Client: What surface of the target does this antibody Fv cover?

The target, a DRTGG domain-containing protein from an Erysipelotrichaceae bacterium: MKISELIEKTGFSLATRNLETEAEVTGVYCGDLLSWVMGRGEPGQAWITVQVHNNVIAVALLREFSCVIIADGAMVSEDLIQKAEEEQLVLIESKLPVYETAQKLNALGL

The starting binder: VH: EVQLQQSGADLVKPGASVKLSCTASGFTYNDYIMHWVKQRPEQGLEWIGRIYVDFDFIKYDPKFQGKATITTDTSSNTAYLQLSSLTSEDTAVYYCASYDIFGDDGSGYWGQGTSVTVSS VL: DIQMTQSPASLSASVGETVTITCRASGNLGPKLAWYQQKQGKSPQLLVYSWSKLGDGVPSRFSGSGSGTQYSLKINSLQPEDFGSYYCQHVRRTSSTFGGGTKLEIK

This is the structural model for those sequences.
């Protein structure tokens, strides 16, 4: 499933509006503890987190996540968006709590 | 001060394998990324791949998939590049390099290079 | 597939001249473009990172510019020690792509 299809079907907001959304999403990982995310995430996954620190971007690039979904309406600053765009990392925002955010993706077959 | 010391020159036969080393010193943490770069005689630089040392996360340029194998030994702070099934096209200087994962803090450390000659 | 097209491939210039070297990316790959100088038989040395920031100890006669798909390295008032090869490098998502290089020869 492409990121663009994920956004369309979930209704989540694209925060990184200047990036293409053609990458494939191959699964989902949920978690906020960065050392655990590094060890357990897999390339191509969408990563659901409430973390909004710049370290999120580093983890996503090193782990090769397809995108990051910031859940529970956590505040995504303009600085974080700008850094993510510079690093070519798609950020998506969900107003839903983490579990409900993951349920939407699961309903799409992820 | 970060320093990268590479293994000495190698003369090898076609079809063989070679394993090059790059020993790092001066890093404060194991949280660094090591890249490998090829330069054929009188030619440009080609990125081979990289490893994030702390977690052994490896990524290759597709051109080198199956040719190159990147590994580490964290107890000795050494990264390795193994090249298999050598041909004359593998004759080059190979550099290790380490720089910021984002490429935006001005860090950039390069080894002295290792010359590999594949002679028929 | 990311491609970096660097031009010119070779360049001759006199001491005191100003030269410009250009890199073009195959698409908008982000702003993490670096420039390296390589002297014969030596490792590459960083000149510019993040398209416009000078590396430590790099003379101010070097400057980087650009955006989108096109970036340039400018060398004002060329000095004898500036001859050698120059490479752009695009850093994206922890990977790198190098341009083909420019050999700068002093007349």
């Amino acid at each position: 499933m492409k990121i663009s299809e994920l956004i369309e079907k979930t209704g989540f907001s694209l925060a990184t509006r200047n990036l293409e959304t053609e990458a494939e999403v191959t699964g989902v990982y949920c978690g906020d503890l960065l050392s655990w995310v590094m060890g357990r995430g897999e390339p191509g996954q969408a990563w659901i987190t409430v973390q909004v620190h710049n370290n999120v971007i580093a983890v996503a690039l090193l782990r090769e996540f397809s995108c990051v979904i910031i859940a529970d309406g956590a505040m995504v600053s303009e600085d974080l968006i700008q850094k993510a765009e510079e690093e070519q990392l798609v950020l998506i925002e969900s107003k839903l709590p983490v579990y409900e955010t993951a349920q939407k993706l699961n309903a799409l077959g992820l | 001060e970060v320093q990268l010391q590479q293994s000495g020159a190698d003369l090898v036969k076609p079809g063989a394998s070679v394993k090059l080393s790059c020993t790092a010193s001066g890093f404060t943490y194991n949280d660094y990324i090591m890249h490998w770069v090829k330069q054929r005689p009188e030619q440009g630089l080609e990125w081979i791949g990289r490893i994030y040392v702390d977690f052994d996360f490896i990524k290759y340029d597709p051109k080198f998939q199956g040719k190159a194998t990147i590994t580490t030994d964290t107890s000795s702070n050494t990264a390795y590049l193994q090249l298999s099934s050598l041909t004359s096209e593998d004759t080059a200087v190979y550099y290790c390099a380490s720089y910021d994962i984002f490429g935006d803090d001005g860090s950039g450390y390069w080894g002295q290079g290792t010359s590999v000659t594949v002679s028929s | 597939d990311i491609q970096m097209t660097q031009s010119p491939a070779s360049l001759s210039a006199s001491v005191g001249e100003t030269v410009t070297i250009t890199c073009r990316a195959s698409g908008n790959l982000g702003p993490k473009l670096a420039w390296y100088q390589q002297k014969q038989g030596k490792s590459p040395q960083l000149l510019v990172y993040s398209w416009s920031k000078l590396g430590d100890g790099v003379p101010s006669r070097f400057s980087g510019s650009g955006s989108g798909t096109q970036y340039s390295l400018k060398i004002n008032s060329l000095q004898p020690e500036d001859f050698g090869s120059y490479y752009c490098q695009h850093v994206r998502r922890t990977s790198s792509t190098f341009g083909g290089g420019t050999k700068l020869e002093i007349k």

Consultant: A largely helical one. The heavy chain covers a hydrophobic patch of target Met38, Ile57, Ala58, Leu61 and Leu62, and both chains meet a charged patch of target Lys83, Glu86 and Glu87. Numbering runs sequentially along each chain, without an antibody scheme. All structures and binding effects here come from computation, not measurement.

Client: How does arginine in place of heavy-chain Phe55 rank against the starting parent?

Consultant: Above it in predicted binding, so this mutant becomes the parent. Arginine keeps phenylalanine's packing against target Met38 and adds a hydrogen bond to the target's Ser35 backbone. Its long stem and polar tip probably let it do both.

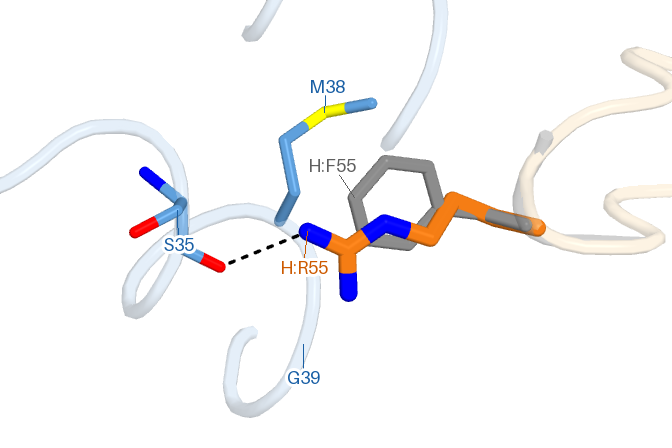
Arginine (orange) in place of heavy-chain Phe55 (gray), with target Ser35, Met38 and Gly39 (blue). These views use one predicted model apiece and draw its polar contacts as dashes; the text counts only contacts that most of the models share.

Client: Is the mutant with glutamate in place of heavy-chain Asp104 worse at binding?

Consultant: Yes, it is predicted to be far worse. Aspartate forms a salt bridge with target Lys83 close to the acidic Glu86 and Glu87. A longer acid might upset that balance, but the mutant cannot be placed reliably.

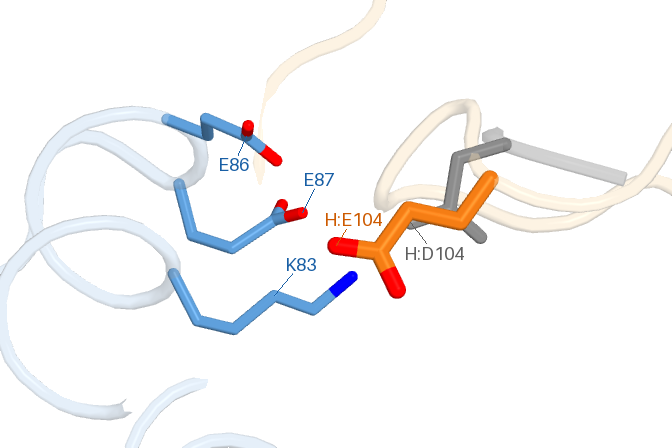
Glutamate in place of heavy-chain Asp104, overlaid on the parent's pose, with target Lys83, Glu86 and Glu87.

Client: With aspartate in place of heavy-chain Tyr52, does the binder attach better?

Consultant: No, it is expected to attach much less well. Tyrosine rests against target Met38 and Leu62. No dependable pose emerges, but a small charged group plausibly suits those greasy neighbours poorly.

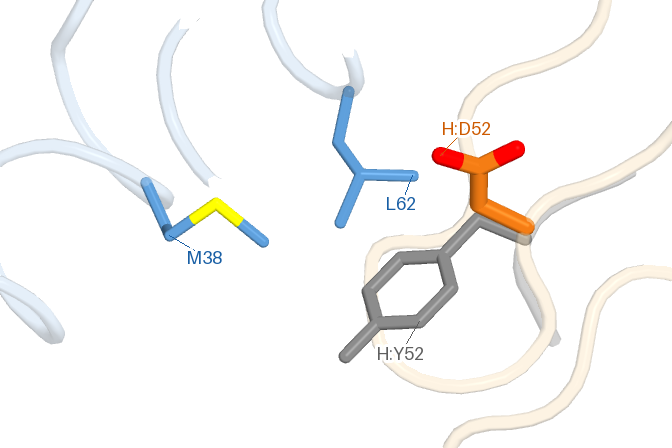
Aspartate in place of heavy-chain Tyr52, overlaid on the parent's pose, with target Met38 and Leu62.

Client: What happens to affinity with tyrosine in place of light-chain Gly30 and arginine in place of light-chain Lys32?

Consultant: Predicted affinity falls sharply. Glycine grazes target Gln88, while lysine pairs with Glu86 and Glu87. Both replacements are bulkier, but their placement is uncertain and this mutant cannot separate their effects.

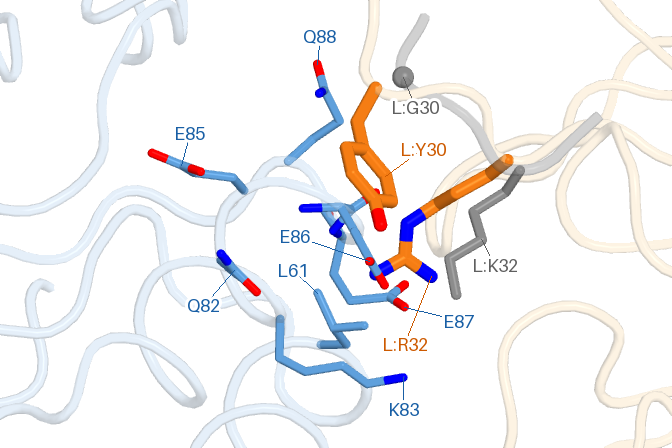
Tyrosine and arginine in place of light-chain Gly30 and Lys32, overlaid near target Glu86, Glu87 and Gln88.

Client: Which way, if any, does binding move with leucine in place of heavy-chain Phe57 and asparagine in place of light-chain Thr94?

Consultant: Steeply downward, by prediction. Leucine keeps phenylalanine's contacts with target Leu62 and Arg63 but loses Met38. Asparagine hydrogen-bonds to the backbone of target Leu61, a residue threonine only brushes, while light-chain Arg92 and Arg93 stop packing against target Gln88. Either edit could be responsible.

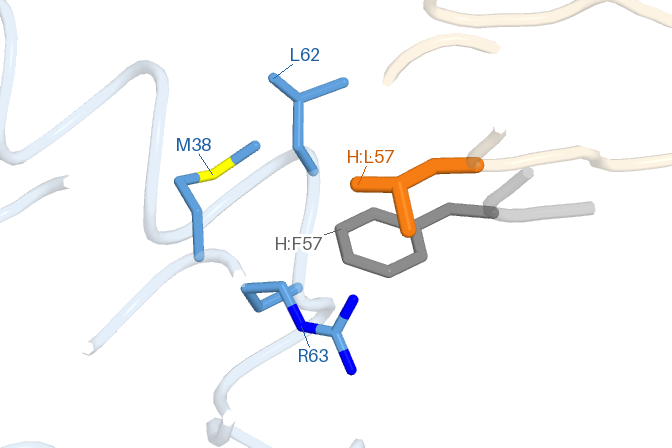
Leucine in place of heavy-chain Phe57, with target Met38, Leu62 and Arg63.

Client: Where does leucine in place of heavy-chain Phe57 rank when paired with arginine in place of light-chain Lys32?

Consultant: Far below the parent in modelled binding. Leucine again loses target Met38, while arginine keeps lysine's salt bridges to Glu86 and Glu87. The lost packing may matter, but neither edit is isolated.

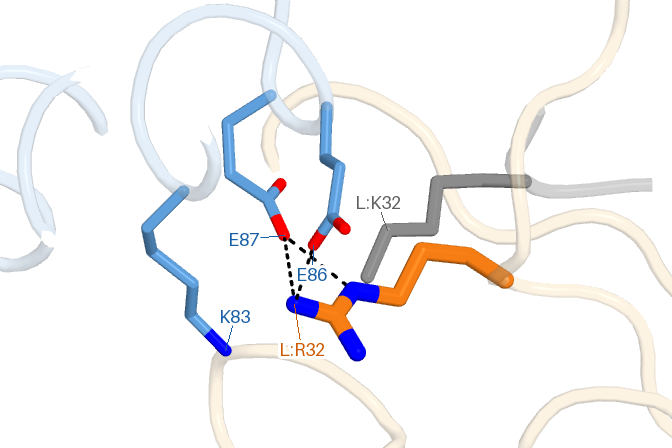
Arginine in place of light-chain Lys32, with target Lys83, Glu86 and Glu87.

Client: Is arginine in place of light-chain Lys32, alone, worse than the parent?

Consultant: Yes, predicted binding is far worse. Lysine bridges target Glu86 and Glu87, whereas the mutant has no trustworthy pose. Positive charge alone is apparently not enough.

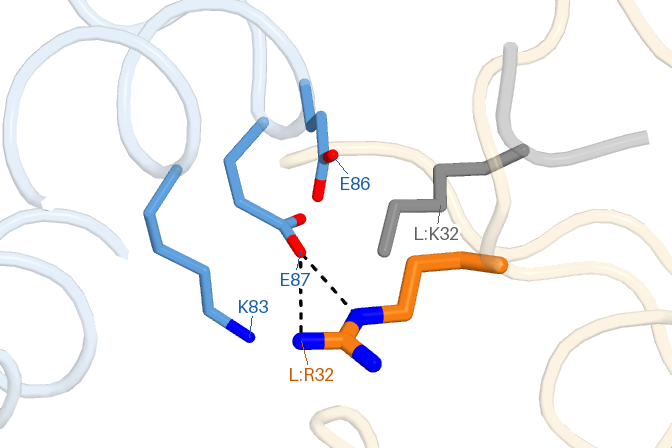
Arginine in place of light-chain Lys32, beside target Lys83, Glu86 and Glu87.

Client: Does the binder attach better with tyrosine in place of light-chain Gly30 and isoleucine in place of light-chain Arg93?

Consultant: No, far less well in the prediction. Arginine hydrogen-bonds to the backbones of target Phe65 and Gln88, which isoleucine's side chain cannot do. Isoleucine instead lies against the hydrophobic patch, tyrosine skims target Gln82, and heavy-chain Phe102 loses target Leu61, Lys83 and Glu87. The edits' shares are unresolved.

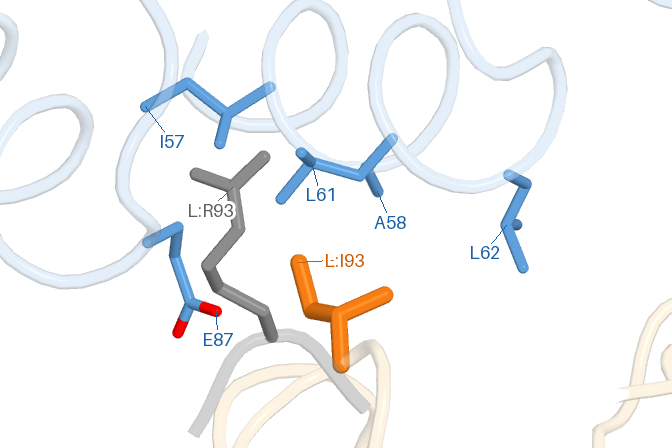
Isoleucine in place of light-chain Arg93, parent overlaid, with target Ile57, Ala58, Leu61, Leu62 and Glu87.

Client: What happens to affinity with leucine in place of both heavy-chain Phe57 and Ile101?

Consultant: Computed affinity rises, and both edits join Arg55 in the new parent. Leu57 this time retains target Met38, Leu62 and Arg63, and Leu101 keeps isoleucine's contacts with target Ala58 and Leu62. Heavy-chain Arg50 gains a hydrogen bond to the target's Leu62 backbone, and heavy-chain Lys59 meets target Glu64. Together the leucines may seat the heavy chain better.

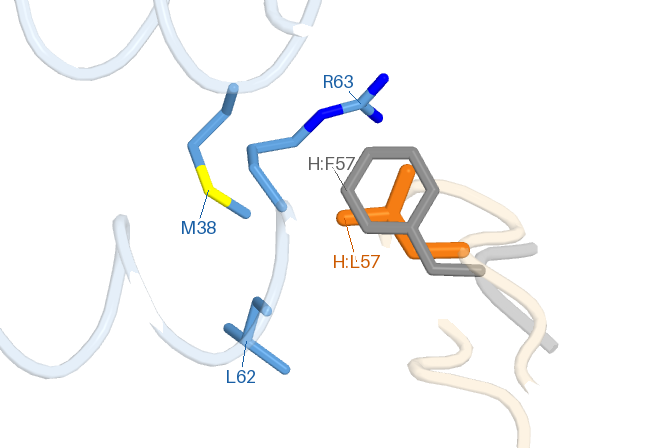
Leucine in place of heavy-chain Phe57, beside target Met38, Leu62 and Arg63.

Client: Which way does binding move with tyrosine in place of light-chain Gly30 and asparagine in place of light-chain Thr94?

Consultant: Sharply downward, as modelled. Glycine lightly touches target Glu86 and Gln88, and threonine rests on Leu61. Without a reliable mutant structure, the contacts cannot explain the drop.

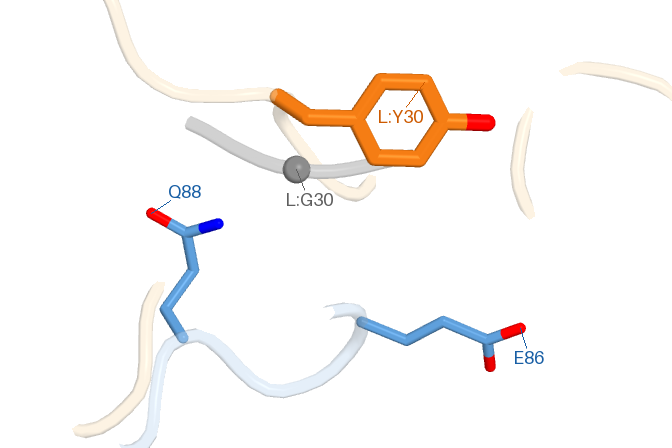
Tyrosine in place of light-chain Gly30, overlaid on the parent's pose, with target Glu86 and Gln88.

Client: How does isoleucine in place of light-chain Arg93 rank by itself?

Consultant: Far below the parent in predicted binding. The hydrogen bonds to target Phe65 and Gln88 vanish, as does heavy-chain Arg50's bond to target Leu62. New hydrophobic packing and a backbone bond to target Glu87 apparently cannot compensate.

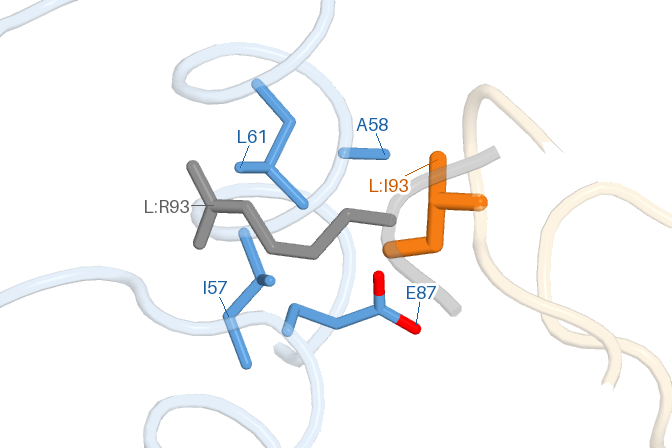
Isoleucine in place of light-chain Arg93, parent overlaid, with target Ile57, Ala58, Leu61 and Glu87.

Client: On this parent, is arginine in place of light-chain Lys32 worse?

Consultant: Yes, computed binding is much worse. Arginine pairs with target Glu86 and Glu87, where lysine now bridges only Glu87, but heavy-chain Arg50 loses its hydrogen bond. Perhaps the broader tip shifts the fit.

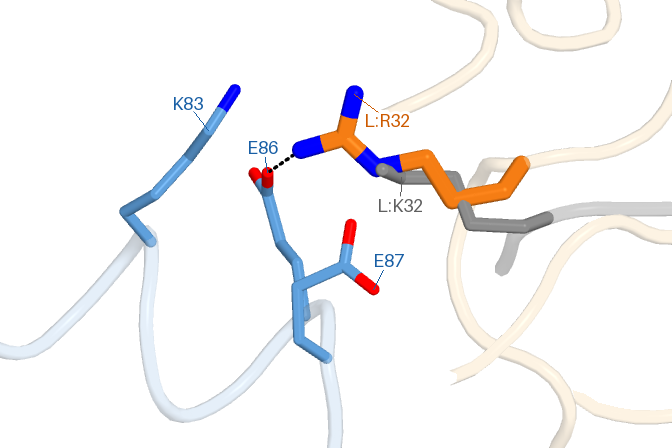
Arginine in place of light-chain Lys32, near target Lys83, Glu86 and Glu87.

Client: Does the binder attach better with glycine in place of heavy-chain Asp54 plus arginine in place of light-chain Lys32?

Consultant: No, it is predicted to attach less well. Arginine again bridges both target glutamates, and heavy-chain Arg50's bond goes, though light-chain Arg92 and Arg93 gain bonds to the target's backbone. Glycine seems to soften arginine's penalty, presumably indirectly, since neither it nor aspartate steadily contacts the target.

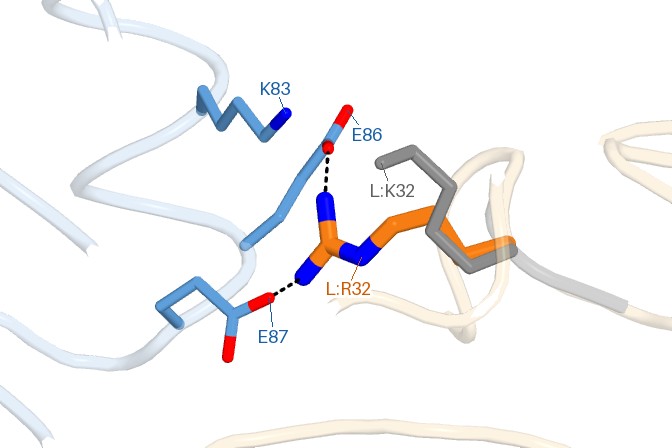
Arginine in place of light-chain Lys32, parent overlaid, with target Lys83, Glu86 and Glu87.

Client: What happens to affinity with only tyrosine in place of light-chain Gly30?

Consultant: Expected affinity falls. Tyrosine presses against target Glu86, which glycine hardly reaches, but light-chain Pro31 loses that contact and heavy-chain Arg50 loses its bond. The ring may displace more than it adds.

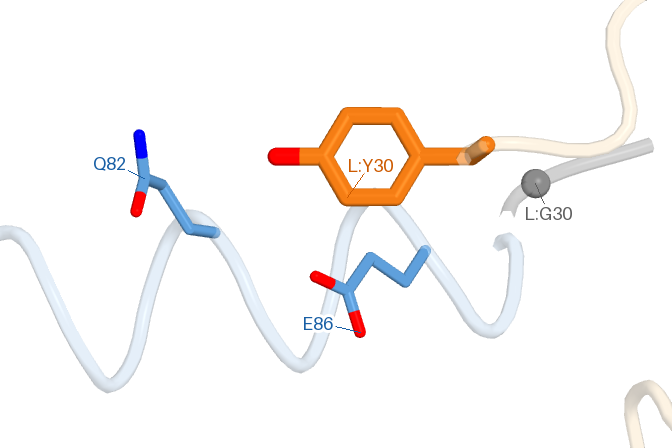
Tyrosine in place of light-chain Gly30, parent overlaid, with target Gln82 and Glu86.

Client: In what direction do glutamate in place of heavy-chain Asp104 and asparagine in place of light-chain Thr94 move binding?

Consultant: Far downward, by prediction. Aspartate pairs with target Lys83 and threonine touches Leu61. The mutant's pose is too uncertain to show what becomes of either contact.

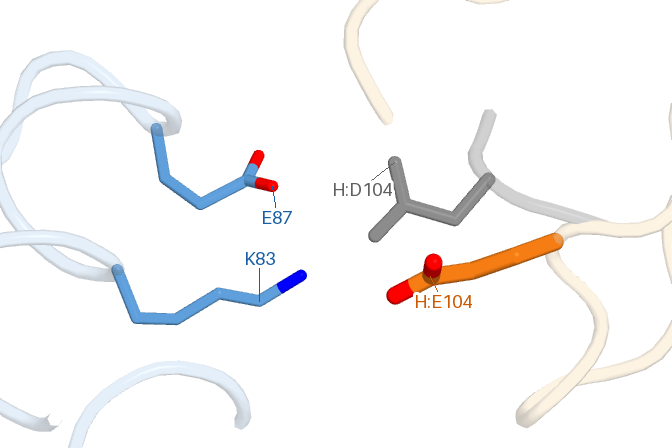
Glutamate in place of heavy-chain Asp104, overlaid on the parent's pose, with target Lys83 and Glu87.

Client: How does glutamate in place of heavy-chain Asp104, alone, rank against this parent?

Consultant: Far below it in modelled binding. The salt bridge to target Lys83 survives, and the acid no longer sits close to Glu86 and Glu87, so the contacts leave this loss unexplained.

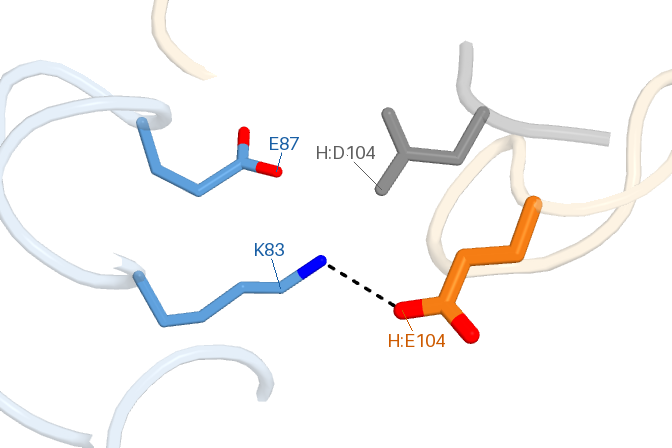
Glutamate in place of heavy-chain Asp104, with target Lys83 and Glu87.

Client: Which design is best overall?

Consultant: The one carrying heavy-chain Arg55, Leu57 and Leu101. It is predicted to bind better than the start, with moderate confidence in its interface.

Its sequence: VH: EVQLQQSGADLVKPGASVKLSCTASGFTYNDYIMHWVKQRPEQGLEWIGRIYVDRDLIKYDPKFQGKATITTDTSSNTAYLQLSSLTSEDTAVYYCASYDLFGDDGSGYWGQGTSVTVSS VL: DIQMTQSPASLSASVGETVTITCRASGNLGPKLAWYQQKQGKSPQLLVYSWSKLGDGVPSRFSGSGSGTQYSLKINSLQPEDFGSYYCQHVRRTSSTFGGGTKLEIK

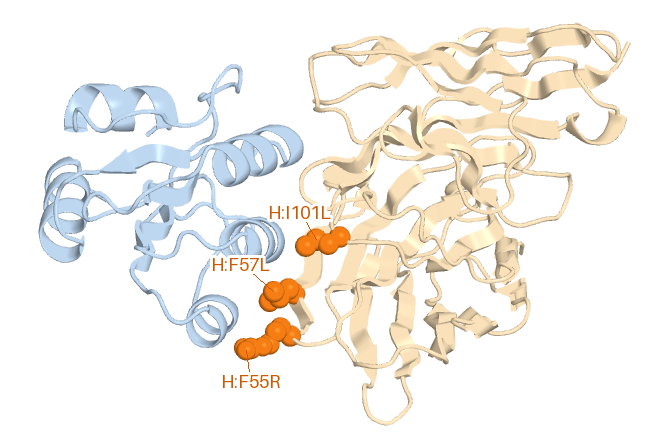
The final complex, target pale blue and binder pale orange, with heavy-chain Arg55, Leu57 and Leu101 as orange spheres.

Client: What does this target want from a binder?

Consultant: The predictions favor hydrophobic cover for target Met38, Ala58, Leu61 and Leu62, supplied by heavy-chain Tyr52, Leu57, Leu101 and Phe102, with the leucines supported only as a pair. They also favor arginines that both pack and hydrogen-bond to the target's backbone, at heavy-chain 55 and light-chain 93. At the charged patch, they prefer heavy-chain Asp104 opposite target Lys83 and light-chain Lys32 opposite target Glu87, where even the charge-preserving swaps fare poorly. They argue against aspartate at heavy-chain 52, tyrosine at light-chain 30 and isoleucine at light-chain 93. Asparagine at light-chain 94 is suspect too, though it never appears alone.